# Molecular recognition of a dockerin domain by a nanobody

The target is the dockerin domain of endoglucanase D from Acetivibrio thermocellus, a module that anchors the enzyme in the bacterium's cellulose-degrading complex.

Target sequence: NEVLYGDVNDDGKVNSTDLTLLKRYVLKAVSTLPSSKAEKNADVNRDGRVNSSDVTILSRYLIRVIEKLPI

The binder is a nanobody (VHH), with this starting sequence: EVQLVESGGGLVQPGGSLTLSCAASGFHSENPGYAWYRQAPGKKRELVAYIFSYDFIEYMKSVKGRFTISRDNAKNSVYLQMNSLRAEDTAVYYCAAVSEDHPPPYWGQGTLVTVSS

Residues are numbered sequentially along each chain, without an antibody numbering scheme. The site spans two helical stretches of the target, one bearing S16, L19, T20 and K23 and the other V55, S59, R60, L62 and I63. Adjoining loops contribute V14, N15, R64 and V65.

Each step mutates the baseline, the best design so far. All structures, and the direction of every change in binding, are computational predictions that no measurement has confirmed.

## 1. F56V

The mutation shrinks F56 in the binder's CDR2, whose contacts are unknown because the starting design cannot be placed reliably on the target. The variant is level with the baseline by the score. Its placement is also uncertain, and F56 stays.

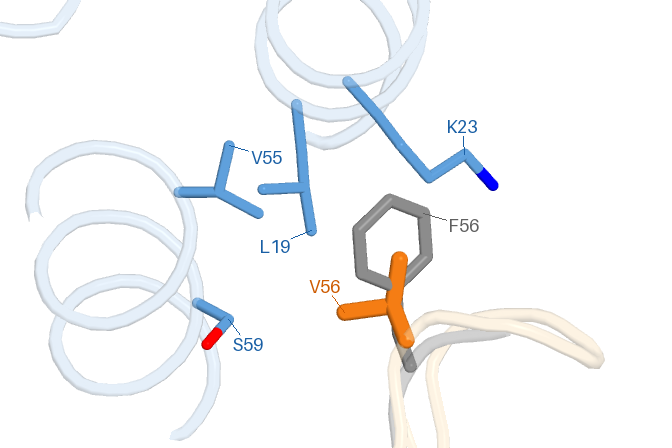
F56V, with the old side chain in gray, the new one in orange, and target residues L19, K23, V55 and S59 in blue. These views use one predicted model apiece and draw its polar contacts as dashes; the text goes by what most predictions agree on, which may be fewer bonds.

## 2. P104E

P104 in CDR3, also without known partners, becomes glutamate. This design probably underperforms in silico and is set aside. No dependable binding geometry emerges to suggest why.

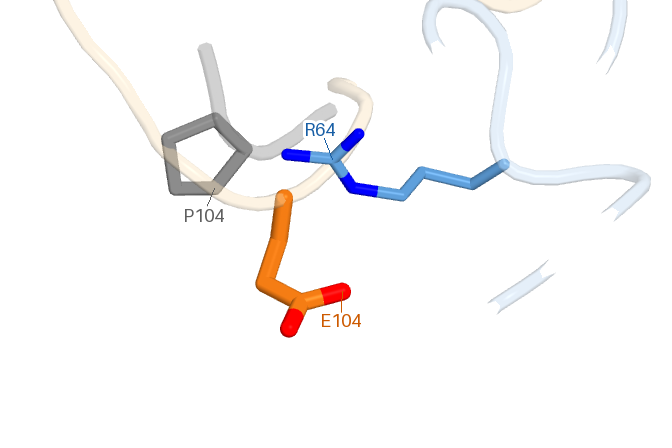
P104E, shown with target R64.

## 3. P105D

The neighboring P105, whose contacts are likewise undefined, becomes aspartate. The result is probably inferior by the score, so the proline remains. The complex is still unresolved, although both prolines may help by restraining the loop.

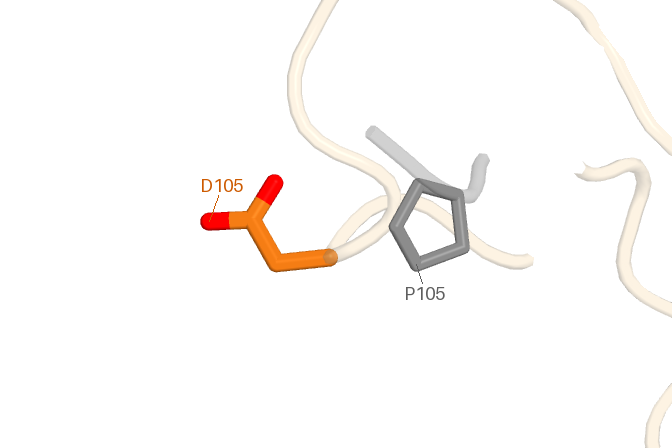
P105D, with the old binder overlaid on the new pose and no target residue near enough to draw.

## 4. F52L

Leucine replaces F52, a CDR2 aromatic with no assignable contacts. The variant is expected to be a stronger binder and becomes the baseline.

A defined complex now appears, with L52 resting against the target's S59 and I63. Leucine keeps the hydrophobic character but is smaller and more flexible than phenylalanine, so it plausibly fits a space that the ring cannot.

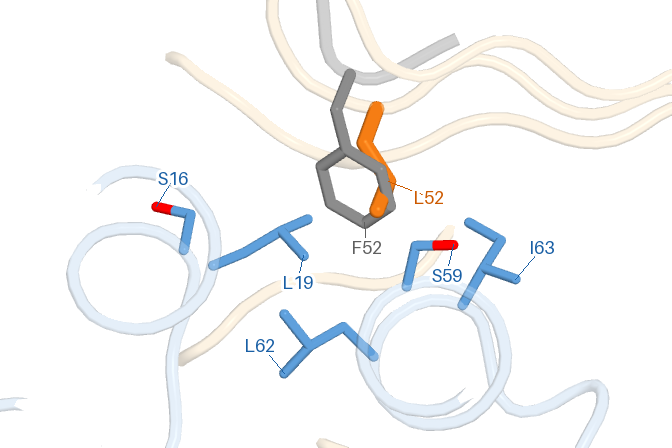
F52L among target residues S16, L19, S59, L62 and I63.

## 5. E100Y

In CDR3, E100 lies against target N15 and hydrogen-bonds to S16. With tyrosine in its place, the design performs about equally in silico, and the baseline is unchanged.

Y100 preserves both interactions and adds packing against S16. Elsewhere, binder D55 gains a salt bridge and a backbone hydrogen bond with K23, and binder F56 meets T20. However, binder L47 and P105 lose touch with V65 and R64, respectively. The gains and losses may cancel.

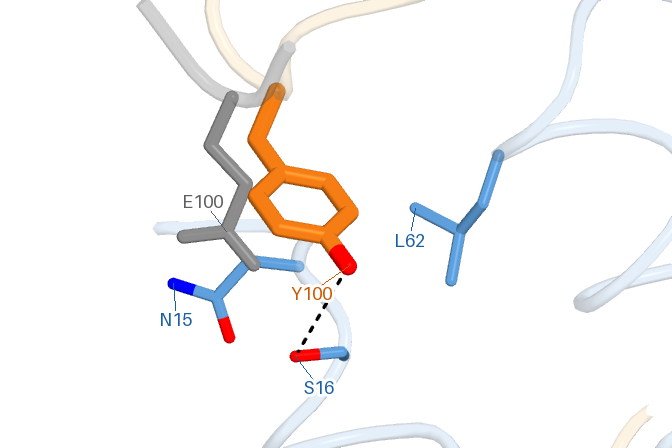
E100Y beside target N15, S16 and L62.

## 6. L52I

L52, in contact with target S59 and I63, is exchanged for its isomer. The design is slightly superior by the score, and I52 is carried forward.

Isoleucine retains both partners and also reaches target L19, thereby touching both helices. Branching closer to the backbone seems to suit the shape of this hydrophobic patch a little better.

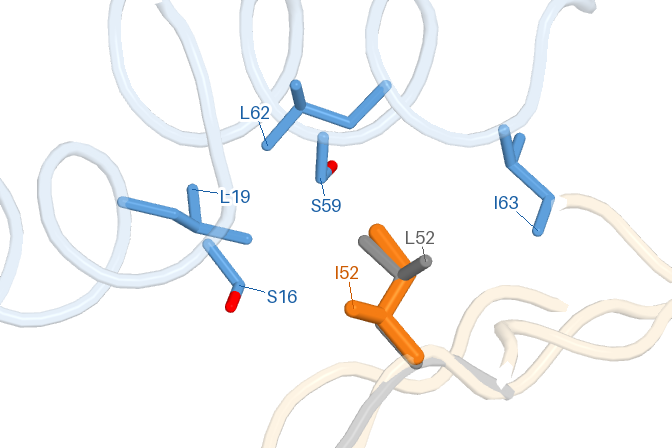
L52I with target S16, L19, S59, L62 and I63.

## 7. G33I, Y34W and Y54D

This step enlarges G33 and Y34 in CDR1, both of which only graze target I63, and puts an acid in place of CDR2's Y54, which has no persistent partner. The combination underperforms in silico and is dropped.

I33 presses against target L62 and I63, while W34 and D54 make no lasting contact. Around them the interface shifts: binder L47 moves from V65 to I63, Y50 gains a hydrogen bond to R60, and F56 meets S59. Binder E58 loses its salt bridge with R60, and V98 its contact with R64. Added bulk in CDR1 may displace the binder, but no single mutation can be blamed.

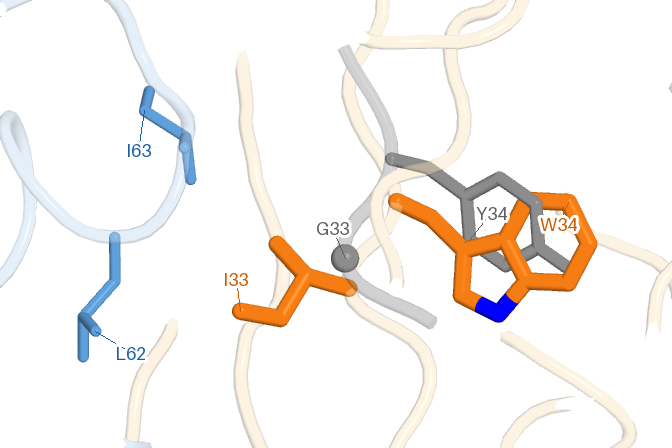
G33I and Y34W, shown with target L62 and I63.

## 8. I52F, E100Y and D101G

In the baseline, I52 touches target L19, S59 and I63, E100 lies against and hydrogen-bonds to N15, and D101 has no stable partner. Mutating all three gives what is expected to be a far weaker binder, which is not kept.

The complex can no longer be modelled with confidence. The return of F52 is a natural suspect after step 4, although a glycine could also loosen CDR3.

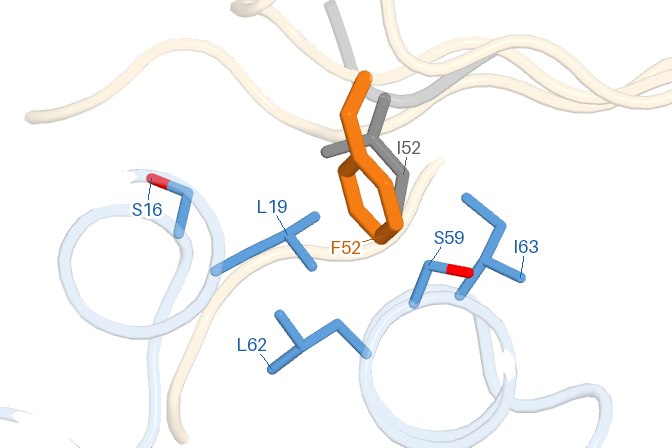
I52F amid target S16, L19, S59, L62 and I63.

## 9. S99Y

S99 in CDR3, which just brushes target R64, becomes tyrosine. The score is essentially unchanged, and serine stays. Y99 forms a backbone hydrogen bond with R64, but its ring finds no packing partner, which may be why the extra size brings nothing.

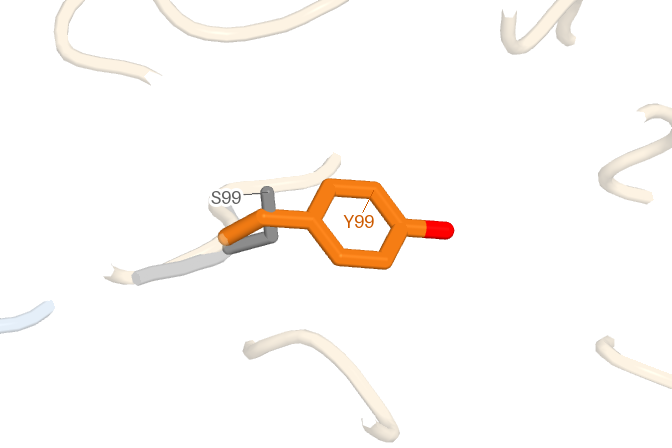
S99Y, with no target residue within drawing distance.

## 10. Y50D

Aspartate replaces Y50, a CDR2 residue that hydrogen-bonds to target S59 and lies across S59, R60 and I63. The variant is far inferior by the score and is discarded.

It has no reliable placement on the target. An acid might look like a match for R60, but aspartate is short and costly to bury, and it probably cannot replace the ring's broad contact.

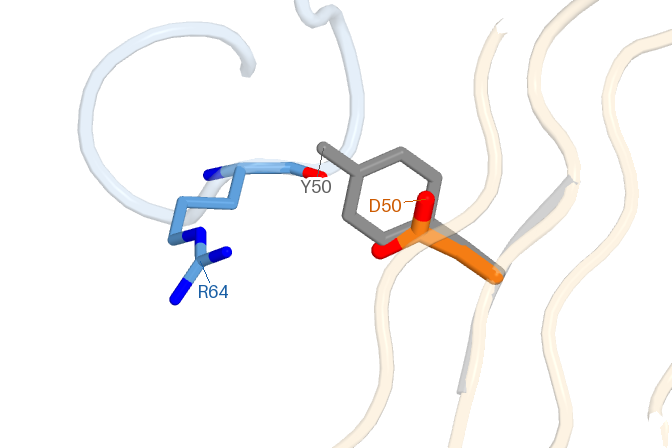
Y50D and target R64, with the old binder overlaid on the new pose.

## 11. I52P, D55E and P103N

The mutations affect I52, which spans target L19, S59 and I63; D55, which scarcely reaches K23; and P103, which has a backbone hydrogen bond with R64. The design underperforms by a wide margin in silico, so the baseline holds.

No trustworthy complex is obtained. Proline at 52 may both remove packing and distort CDR2, though its effect cannot be separated from those of the other two mutations.

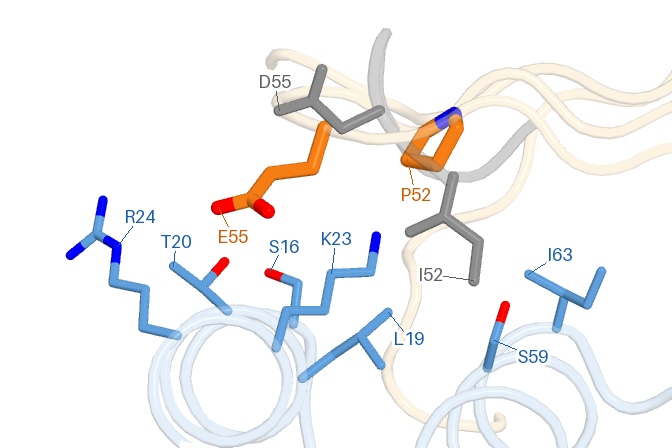
I52P and D55E with target residues including L19, K23, S59 and I63.

## 12. H102T

H102 in CDR3, which makes no sustained contact with the target, becomes threonine. The variant is expected to be a weaker binder, and histidine is retained. T102 is no more engaged than its predecessor, so the contacts leave this result unexplained.

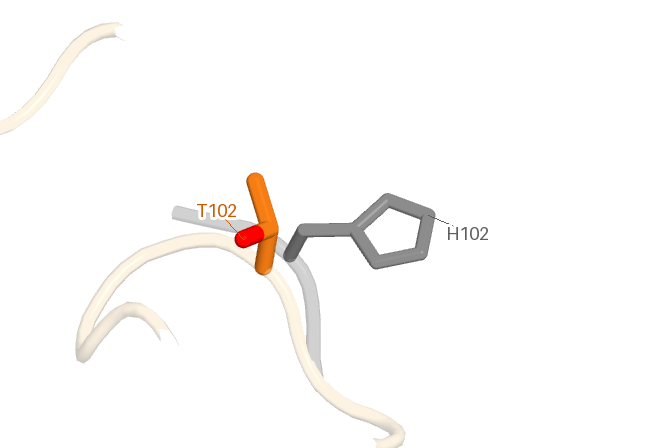
H102T, with no target residue close enough to appear.

## 13. H28T, D55E and E100Y

H28 in CDR1 has no regular partner, D55 only skims target K23, and E100 contacts N15 through packing and a hydrogen bond. The triple mutant outperforms the baseline in silico, and all three mutations are carried forward.

E55 forms a salt bridge with K23, plausibly helped by its extra methylene. Y100 lies against target N15, S16 and L62 and makes a backbone hydrogen bond with R64, against which binder P103 now also rests. T28 remains unengaged. Longer reach and broader packing may both contribute, but credit belongs to the set, since E100Y alone makes little difference on the earlier baseline of step 5.

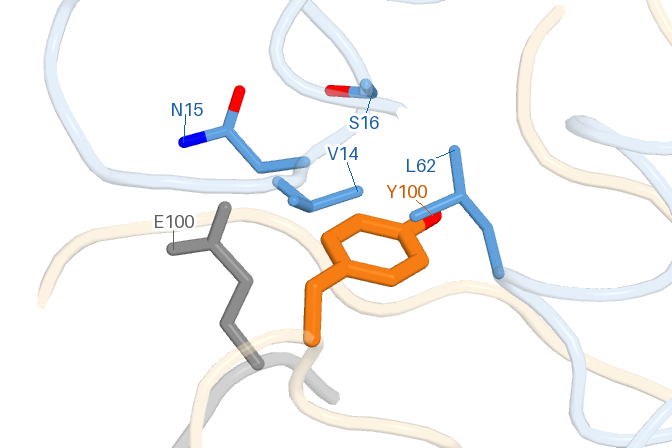
E100Y with target V14, N15, S16 and L62.

## 14. G33W

G33, in marginal contact with target I63, takes on the largest side chain. The design is far inferior by the score, and glycine is kept.

W33 lies against target S16 and L62, the very residues that binder Y100 now loses. Binder P103 also gives up its packing against R64. Y100 does reach V14, and E55 adds a backbone hydrogen bond with K23. The tryptophan appears to compete for surface that is already occupied, consistent with the possible crowding by I33 in step 7.

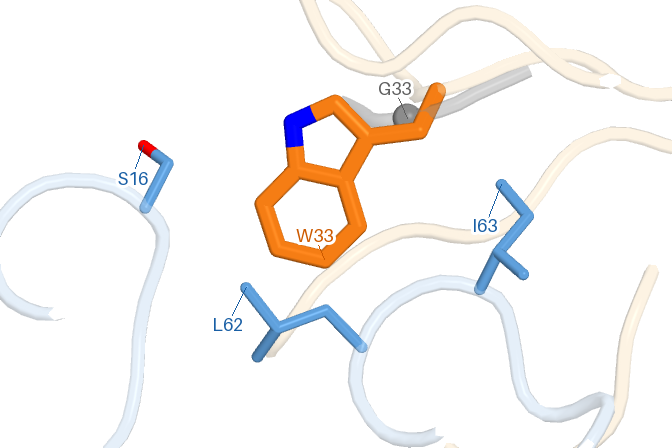
G33W next to target S16, L62 and I63.

## 15. Y50F, E55S and P103Y

This step removes the Y50 hydroxyl, shortens and neutralizes E55, and puts an aromatic ring at P103. Beforehand, Y50 hydrogen-bonds to target S59 and covers S59, R60 and I63, E55 pairs with K23, and P103 rests against R64. The variant roughly ties in silico and is not adopted.

F50 keeps the packing without the hydrogen bond, S55 hardly reaches K23, and Y103 still meets R64. Binder E30 gains packing and a hydrogen bond with N15, and H102 a backbone hydrogen bond with R64, while L47 leaves V65. Together with step 10, this suggests that the ring at 50 matters more than its hydroxyl. The K23 salt bridge may also be dispensable, although the new contacts could mask both losses.

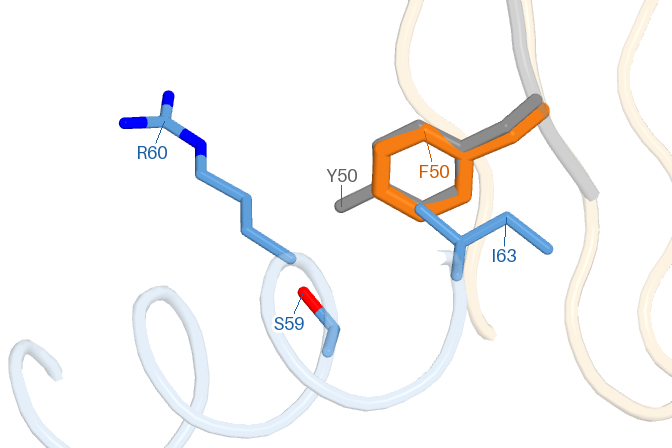
Y50F with target S59, R60 and I63.

## 16. I52F

I52, seated against target L19, S59 and I63, reverts to phenylalanine with no accompanying mutation. The result is expected to be a far weaker binder, and isoleucine stays.

The binder again lacks a well-defined placement. This isolates the effect suspected in step 8: the ring is probably too large or rigid for this spot, even with the mutations of step 13 present.

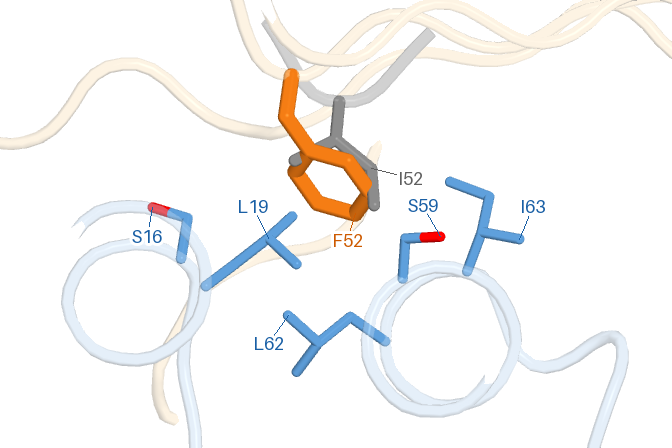
I52F, shown with target S16, L19, S59, L62 and I63.

## What this target asks of a binder

The best design comes from step 13 and differs from the start by H28T, F52I, D55E and E100Y. It is far superior to the start by the score, and its interface is predicted with moderate confidence.

Final sequence: EVQLVESGGGLVQPGGSLTLSCAASGFTSENPGYAWYRQAPGKKRELVAYIISYEFIEYMKSVKGRFTISRDNAKNSVYLQMNSLRAEDTAVYYCAAVSYDHPPPYWGQGTLVTVSS

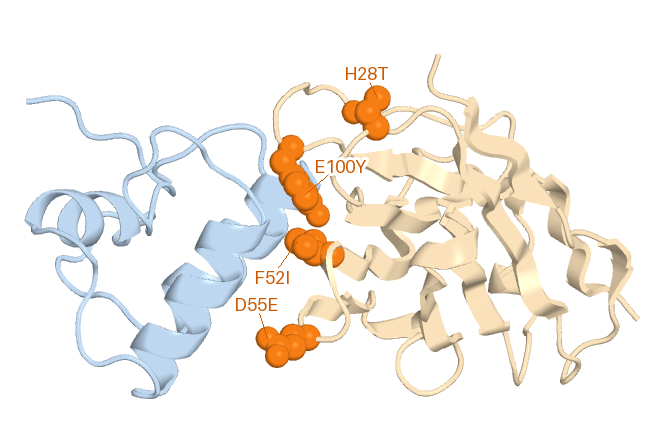
The whole final complex, with the target in pale blue, the binder in pale orange, and side chains that differ from the start as orange spheres.

The predictions favor a hydrophobic center supplied by CDR2. Position 52 does best with a medium-sized aliphatic side chain against target S59 and I63, and isoleucine, which also reaches L19, has a slight edge over leucine. Position 50 appears to need an aromatic ring across S59, R60 and I63.

Around this center, binder F56 covers L19, T20 and K23, while the acids E55 and E58 pair with K23 and R60, respectively. In CDR3, Y100 spreads over N15, S16 and L62, and V98, P103 and P105 gather around R64. Framework L47 meets V65. The evidence for these particular side chains is weaker: E55 and Y100 help only within a group, and L47, E58 and V98 are untested.

The predictions disfavor phenylalanine at 52, aspartate at 50, bulk at 33 and threonine at 102. More tentatively, they disfavor proline at 52 and acids at 104 and 105. Overall, they favor side chains that fit the available space without displacing their neighbors from the target.